# Mutating a nanobody against a DUF1801 domain protein

The target is a DUF1801 domain-containing protein from Bacteroidota: MAKKETNLTLGISEPEKVNEFMKNLKHPMKDSVEYIRSVILSTDKQIGEGIYWNAPTFYFTGKMKPFDPKEYKRYIVGFVFNKQDCIRMVFLQGASVTNRSEILEGDFKDGRKLAVFNSLEDVKAKEADLKKIIKELIKQME

The starting binder is a nanobody: QVQLQESGGGLVQAGGSLRLSCAASGSISSRAIAGWYRQAPGKQREFVAISLVSSTLYAGSVKGRFTISRDNAKNTVYLQMNSLEPEDTAVYYCNVKDSGDEYWGQGTQVTVSA

The two are predicted to dock like this:
């Protein structure tokens, strides 16, 4: 059998788990995390959410061509809480984004990119680019 | 397409209250971001209050005085404005972000006199 099938690989949203995570989150930029979460969810009806790698993770819940569950093909973006003075997000398929914005960083050989947000004002300044990247990734998944 | 119509603006004395309403022509998803923004003449539009999935955000200048709420059954977003000051004078706009689309109302004037 393929590696563990999760709700992420099945495309099943788990908003109650993310709600509980947010209640317990102690990060100084929690307001920014809540805003980013809402921006992502409001971008497309077919974006689901769950807790993976100990953070809120967002993935496509729509119909897709068959894929190996070990490949996280539904994955869109996830939070990483390893810094107290900024919010970092990982796009595992970030290198596939052709409409590259200045908000994607990193030269990783596995195709991932990072986005870094330094304040709520910074999130709002980058919001349009964030939505554009997410829409492009979803289009690749459909 | 969703159309947004604000109402409830007007002239009010400092210290007074107003309640703005924003009626949507269609259903607003529970995951939609709904908010109020304002723009005074010659200034940039600034956020006032934003209703998120499970929380709310307020501009520092209105925190404690203004309250955003929504009634999804009525497809309506509200802004209760208390302890109004002349600096709150602006055109107030309703904004909804839903399913990747963004909608703005035409605005309603709020004028706070000394």
């Amino acid at each position: 059998m393929a590696k563990k099938e999760t709700n992420l690989t099945l495309g099943i949203s788990e908003p109650e788990k993310v709600n509980e995570f947010m209640k317990n989150l102690k990060h100084p930029m929690k307001d920014s995390v809540e805003y980013i979460r809402s921006v992502i969810l409001s971008t497309d009806k077919q974006i689901g959410e769950g807790i993976y790698w100990n953070a809120p993770t967002f993935y496509f819940t729509g119909k897709m061509k068959p894929f190996d569950p070990k490949e996280y093909k539904r994955y869109i973006v996830g939070f990483v809480f390893n810094k107290q003075d900024c919010i970092r997000m990982v796009f595992l398929q970030g290198a596939s984004v052709t409409n590259r914005s200045e908000i994607l960083e990193g030269d990783f050989k596995d195709g991932r990119k990072l986005a870094v947000f330094n304040s709520l004002e910074d999130v709002k300044a980058k919001e349009a680019d964030l939505k554009k990247i997410i829409k492009e990734l979803i289009k690749q998944m459909e | 397409q969703v159309q947004l119509q604000e109402s409830g603006g007007g002239l009010v004395q400092a210290g007074g209250s107003l309640r703005l309403s924003c009626a949507a022509s269609g259903s607003i998803s529970s995951r939609a971001i709904a908010g109020w923004y304002r723009q005074a003449p010659g200034k940039q539009r600034e956020f006032v209050a934003i209703s998120l999935v499970s929380s709310t955000l307020y501009a520092g200048s209105v925190k404690g005085r203004f309250t955003i709420s929504r009634d999804n059954a009525k497809n309506t977003v509200y802004l209760q404005m208390n302890s109004l000051e002349p600096e709150d004078t602006a055109v107030y706009y309703c904004n909804v972000k839903d399913s990747g689309d963004e909608y703005w109302g035409q605005g309603t004037q709020v004028t706070v006199s000394a």

The site is a largely helical surface that includes target residues D31 to T43, the loop at D44 and K45, strand residue I47, and a second helical stretch from L120 to K135. Both chains are numbered sequentially, without an antibody numbering scheme. All structures and binding effects here are model predictions, not experimental findings. Each design is built from and compared with the working design, the best one so far.

## L52S and S54A

Does the L52S/S54A variant lose predicted affinity for the target? Yes, a great deal. In CDR2, L52 lies against target E34, Y35 and S38, while S54 hydrogen-bonds to target R37. The mutations remove a hydrophobic surface and a hydroxyl together, and no reliable complex emerges. Either loss could be responsible.

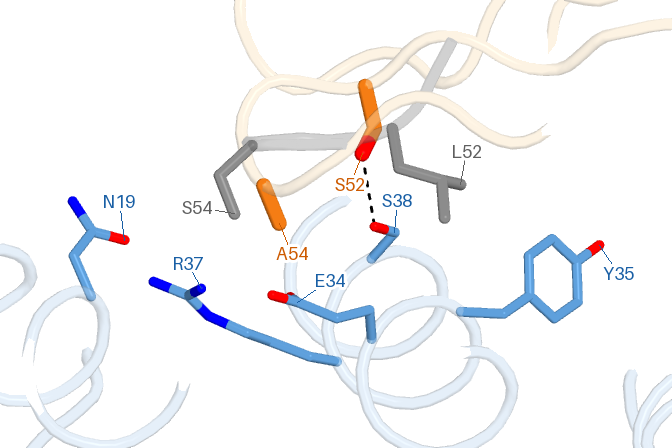
L52S and S54A with target N19, E34, Y35, R37 and S38; in close-ups, old side chains are gray, new ones orange and target residues blue. Throughout, dashed lines are the polar contacts of just the one model drawn; only those that persist from model to model count as bonds in the text.

## S99T

Does S99T impair modelled binding? No, binding is left about the same. This CDR3 residue forms a backbone-to-backbone hydrogen bond with target S42, which threonine makes just as serine does. The extra methyl group brings no apparent benefit, and S99 stays.

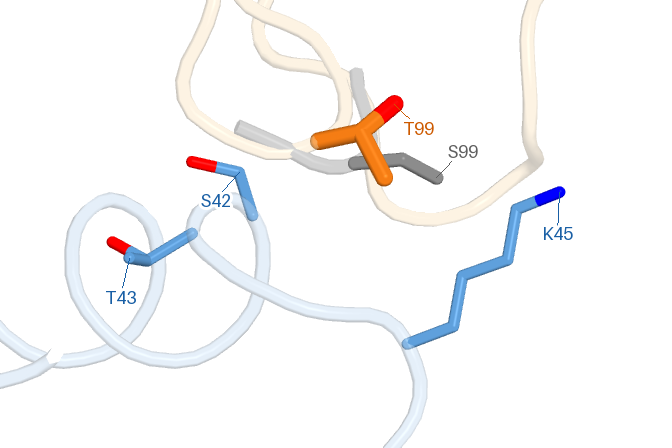
S99T with target S42, T43 and K45.

## I33F and G100L

Is I33F/G100L a predicted gain-of-affinity pair? No, affinity is essentially unchanged. In CDR1, F33 keeps isoleucine's contacts with target S38, V39 and S42 and adds Y35. In CDR3, L100 rests against target K131 and K135 but gives up glycine's backbone hydrogen bonds to S42, T43 and K135. Binder S99 gains hydrogen bonds, while K97 loses its bond to target Y35. Gains and losses may cancel, and neither mutation is kept.

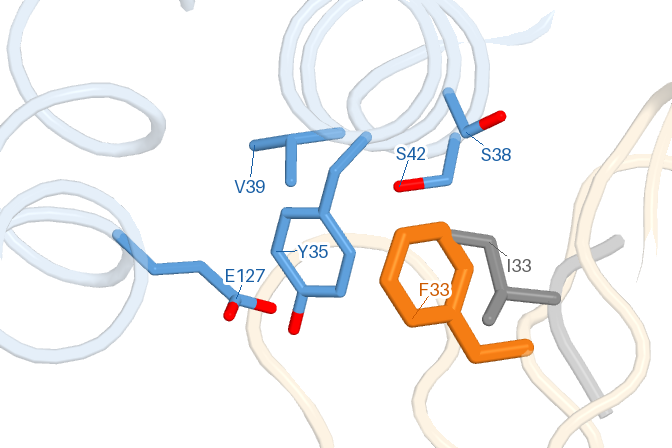
I33F with target Y35, S38, V39, S42 and E127.

## L57F and K97W

L57F with K97W: keep or toss, going by predicted binding? Toss; binding is far worse, with no dependable placement of the nanobody. L57 in CDR2 touches target D31 and Y35. K97 in CDR3 hydrogen-bonds to target Y35 and forms a salt bridge with E127. Tryptophan cannot supply that charge, and either new ring might crowd Y35, but their effects cannot be separated.

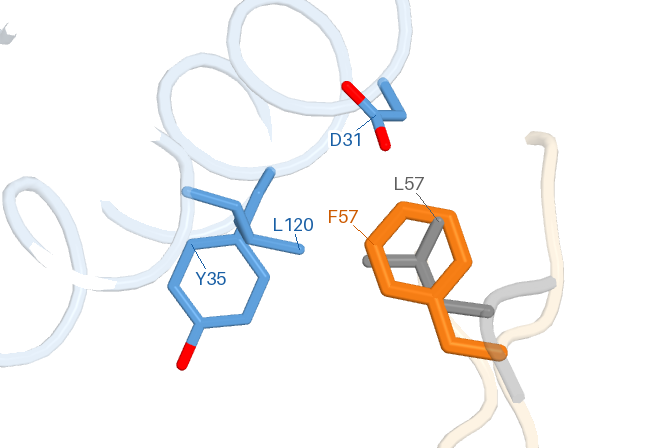
L57F with target D31, Y35 and L120.

## S55D and G100Q

What is the computed binding outcome of S55D with G100Q? Binding is impaired. S55 in CDR2 hydrogen-bonds to target E34, whereas aspartate puts a negative charge beside that carboxylate. Q100 touches target K135 but lacks glycine's backbone bonds. Charge repulsion and a looser CDR3 are both plausible causes, and the starting sequence remains the working design.

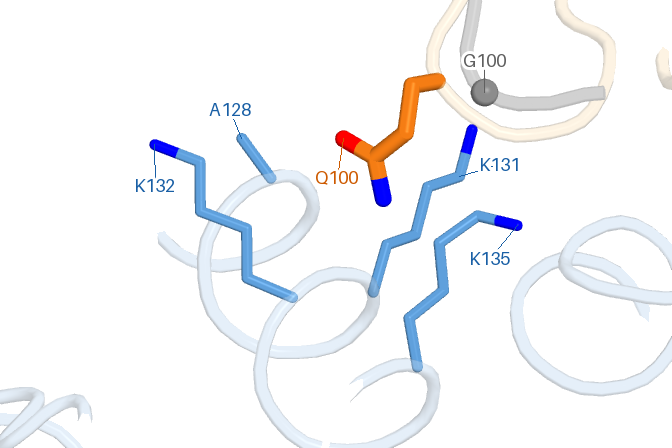
G100Q with target A128, K131, K132 and K135, the old binder superimposed on the new pose.

## I33L

Does the I33L variant lose predicted affinity? No, it gains affinity. Leucine keeps the contacts with target S38 and V39 and trades S42 for Y35. Binder R31 adds a hydrogen bond to the target K45 backbone, and binder L57 reaches target L120. Moving the side-chain branch one carbon outward may let the nanobody settle better on the helix. I33L enters the working design.

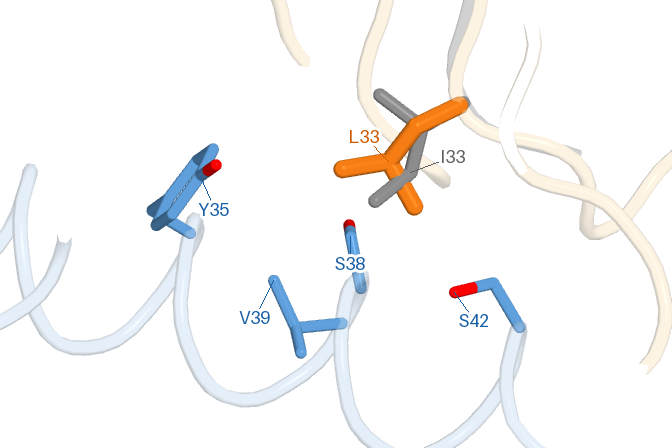
I33L with target Y35, S38, V39 and S42.

## L52D and L57G

Do L52D and L57G impair modelled binding? Yes, severely, and the complex can no longer be placed with confidence. Aspartate puts a negative charge where L52 covers target E34, Y35 and S38. Glycine removes the side chain that touches target D31 and L120. Losing hydrophobic cover on the helix is a likely cause, perhaps compounded by repulsion from E34.

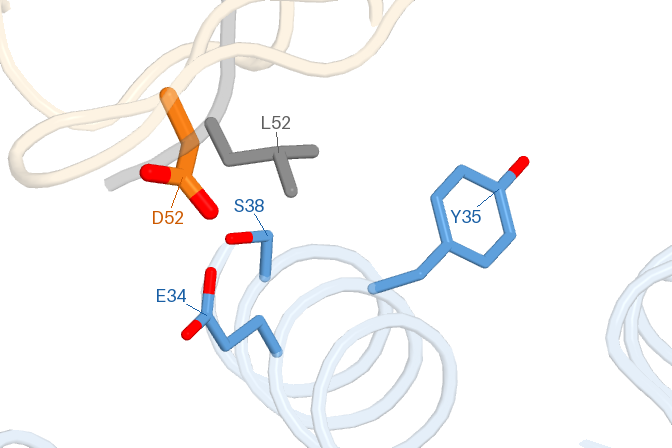
L52D with target E34, Y35 and S38, the variant superimposed on the earlier design's pose.

## I50Q and L57Y

Is I50Q/L57Y a predicted gain-of-affinity pair? No, it reduces affinity sharply. I50 in CDR2 only grazes target Y35 and K124, and glutamine grazes just Y35. Y57 keeps target L120 but loses D31. Binder L33 also slips off target Y35, and G100 loses its bond to target T43. These modest shifts do not fully explain so large a drop, though more polar side chains may suit the area around Y35 poorly.

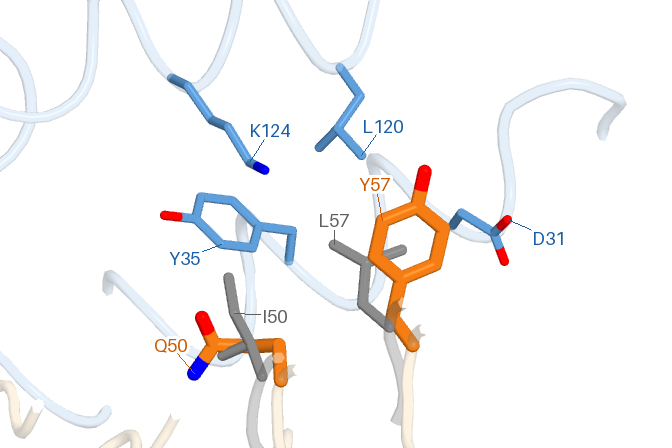
L57Y and I50Q with target D31, Y35, L120 and K124.

## S99E and G100E

S99E with G100E: keep or toss, on computed binding? Toss; binding worsens. E99 retains the backbone bond to target S42 and adds contacts with T43, D44, the K45 backbone and K131. E100 leans on target K135 without glycine's backbone bonds. Binder S55 and K97 also lose their hydrogen bonds to target E34 and Y35. Although target lysines are close by, neither glutamate forms a salt bridge, so the new charges may go uncompensated.

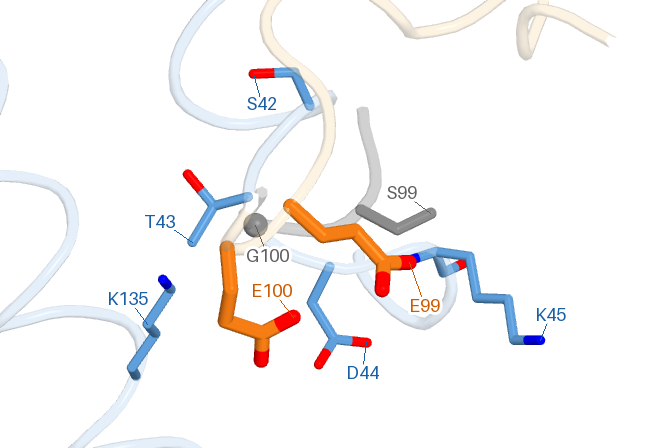
S99E and G100E with target S42, T43, D44, K45 and K135.

## D98K

How does D98K fare in predicted binding? Binding is impaired. Aspartate and lysine alike only brush target S42, so direct contacts do not explain the result. Elsewhere, binder R31 loses its bond to the target K45 backbone, and S55 its bond to target E34. The charge reversal might disturb CDR3 or be unwelcome near this lysine-rich surface. D98 stays.

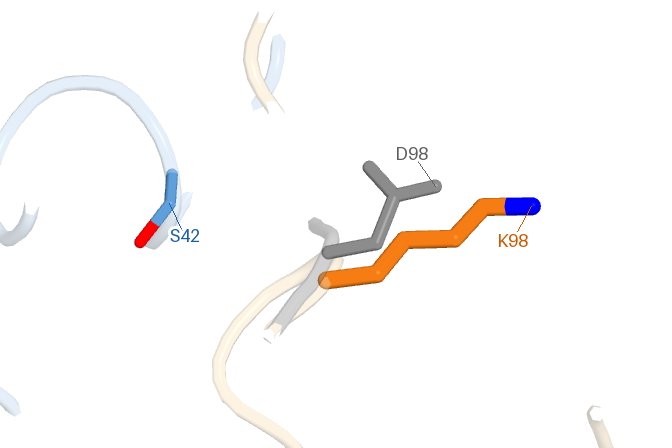
D98K with target S42.

## R31W

Does the R31W variant lose modelled affinity? Yes, affinity is lost. R31 in CDR1 lies against target L41 and hydrogen-bonds to the backbones of L41, K45 and I47. Arginine's long reach and fan of donors suit such a cluster of carbonyls. Tryptophan finds no lasting contact, and new bonds from binder A32 and S54 apparently cannot make up for it. R31 is retained.

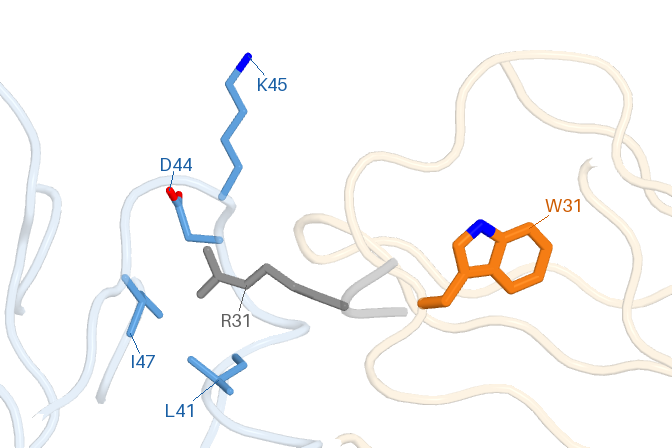
R31W with target L41, D44, K45 and I47.

## L33V and S99N

Do L33V and S99N impair predicted binding? No, they improve it. The smaller V33 touches only target S38. N99 keeps the backbone bond to target S42 and adds a hydrogen bond to the K45 backbone, a good match for an amide. Binder I50 now rests on target Y35, and framework residue Y37 hydrogen-bonds to target K124. The gain may come from the new bond, a closer overall fit or both, so the credit belongs to the pair. Both enter the working design.

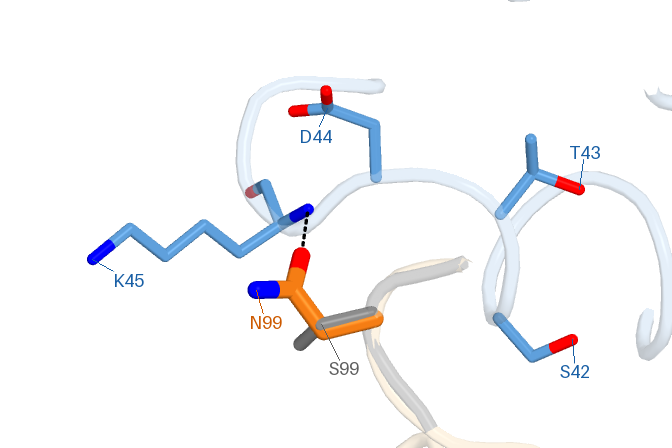
S99N with target S42, T43, D44 and K45.

## R31W and K97N

Is R31W/K97N a gain-of-affinity pair in the model? No, it reduces affinity greatly and leaves no trustworthy pose. The mutations remove both the arginine that grips the backbone around target K45 and the lysine that engages target Y35 and E127. R31W alone is less damaging in the earlier background, which suggests that the losses compound.

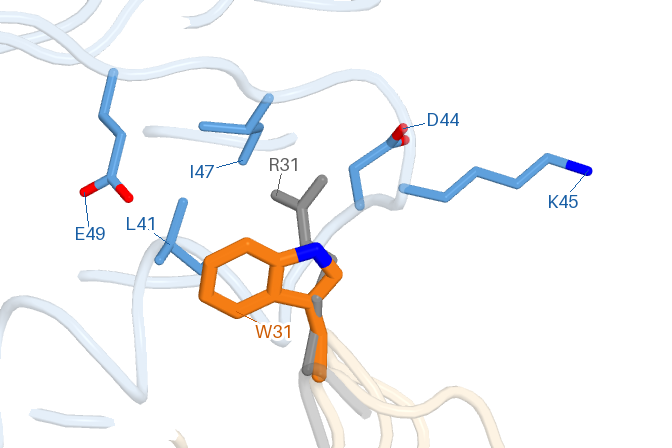
R31W with target L41, D44, K45, I47 and E49, the variant superimposed on the earlier design's pose.

## V33Y

V33Y: keep or toss, for expected binding? Toss; binding is far worse. Tyrosine spreads over target Y35, S38, V39 and S42 and hydrogen-bonds to E127. However, binder Y37 loses target K124, L57 loses target Y35, and K97 ends up near the like charge of target K131. Since phenylalanine is tolerated alongside G100L in the starting design, ring size alone is an incomplete explanation. The hydroxyl, or the tighter fit of this background, may force the rearrangement.

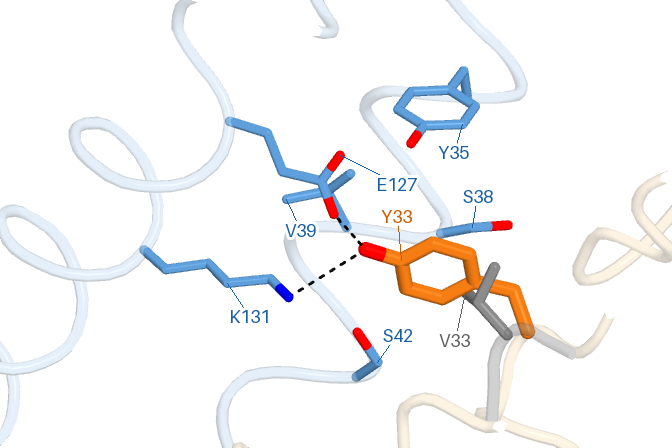
V33Y with target Y35, S38, V39, S42, E127 and K131.

## K97T

What does K97T do to computed binding? It impairs it. Short, neutral threonine only skims target S42 and K131, giving up lysine's hydrogen bond to Y35 and salt bridge to E127. The bond from binder Y37 to target K124 goes too. This single mutation supports the inference that position 97 needs reach and positive charge, and K97 stays.

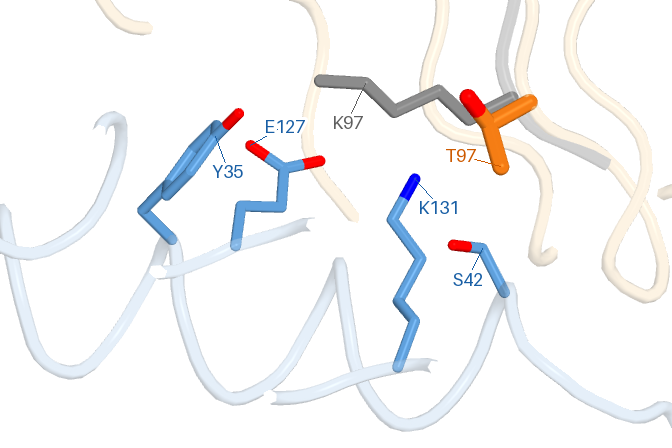
K97T with target Y35, S42, E127 and K131.

## N99L

Does the N99L variant lose predicted affinity? Yes, it does. Leucine keeps the backbone bond to target S42 and contacts D44 and K45, but its side chain cannot hydrogen-bond to the K45 backbone. Binder R31 also shifts a bond from K45 to D44. Because the two side chains are similar in size, asparagine's polar amide probably accounts for the difference. N99 stays.

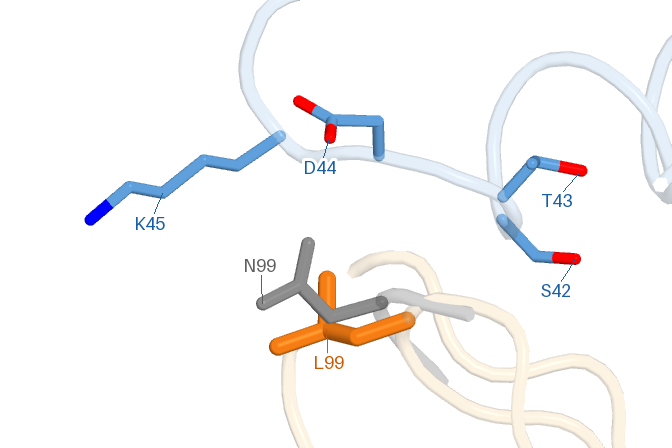
N99L with target S42, T43, D44 and K45.

## S54A and E102R

Do S54A and E102R impair modelled binding? Yes, binding is impaired. A54 loses the hydrogen bond to target R37 and makes only glancing contact with N19, E34 and R37. In CDR3, E102 is in faint contact with target K131, while arginine has no stable partner. Bonds from binder Y37 and S55 also disappear. The missing hydroxyl or the reversed charge could be responsible, and neither mutation is kept.

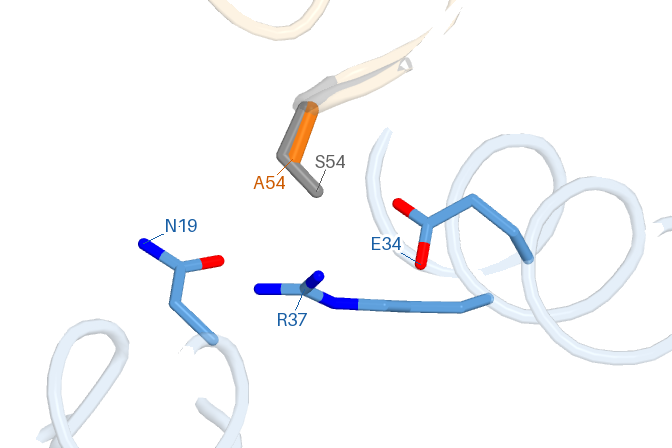
S54A with target N19, E34 and R37.

## What this target wants from a binder

The best design carries I33V, reached by way of leucine, and S99N. Its interface is confidently modelled, and its predicted binding is far better than that of the start.

Its sequence is: QVQLQESGGGLVQAGGSLRLSCAASGSISSRAVAGWYRQAPGKQREFVAISLVSSTLYAGSVKGRFTISRDNAKNTVYLQMNSLEPEDTAVYYCNVKDNGDEYWGQGTQVTVSA

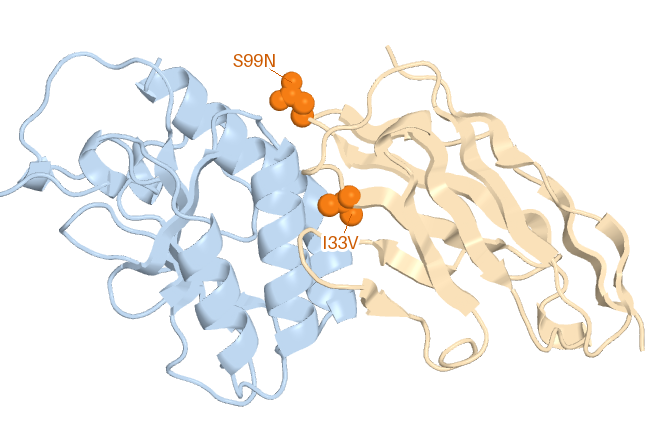
The final complex, with the target pale blue, the binder pale orange and side chains that differ from the start as orange spheres.

The predictions favor long, positive side chains at two binder positions: R31 for the backbone of target L41, K45 and I47, and K97 for target Y35 and E127. Between them, they favor a modest aliphatic residue at 33 and asparagine at 99. Glycine at 100 preserves backbone bonds to target S42, T43 and K135, though leucine is tolerated together with I33F.

Along the target helix, the favored design places hydrophobic I50, L52 and L57 around target Y35, with V53 on target S38. Small hydroxyls at 54 and 55 meet target R37 and E34, and framework Y37 and F47 meet target K124. Support for the individual CDR2 residues is less certain, since they are either mutated in pairs or left untested.

The predictions argue against tryptophan at 31, tyrosine at 33, loss of K97, lysine at 98 and leucine at 99, and more tentatively against acidic residues facing target E34. They favor preserving this network of packing and hydrogen bonds over adding contacts at any one position.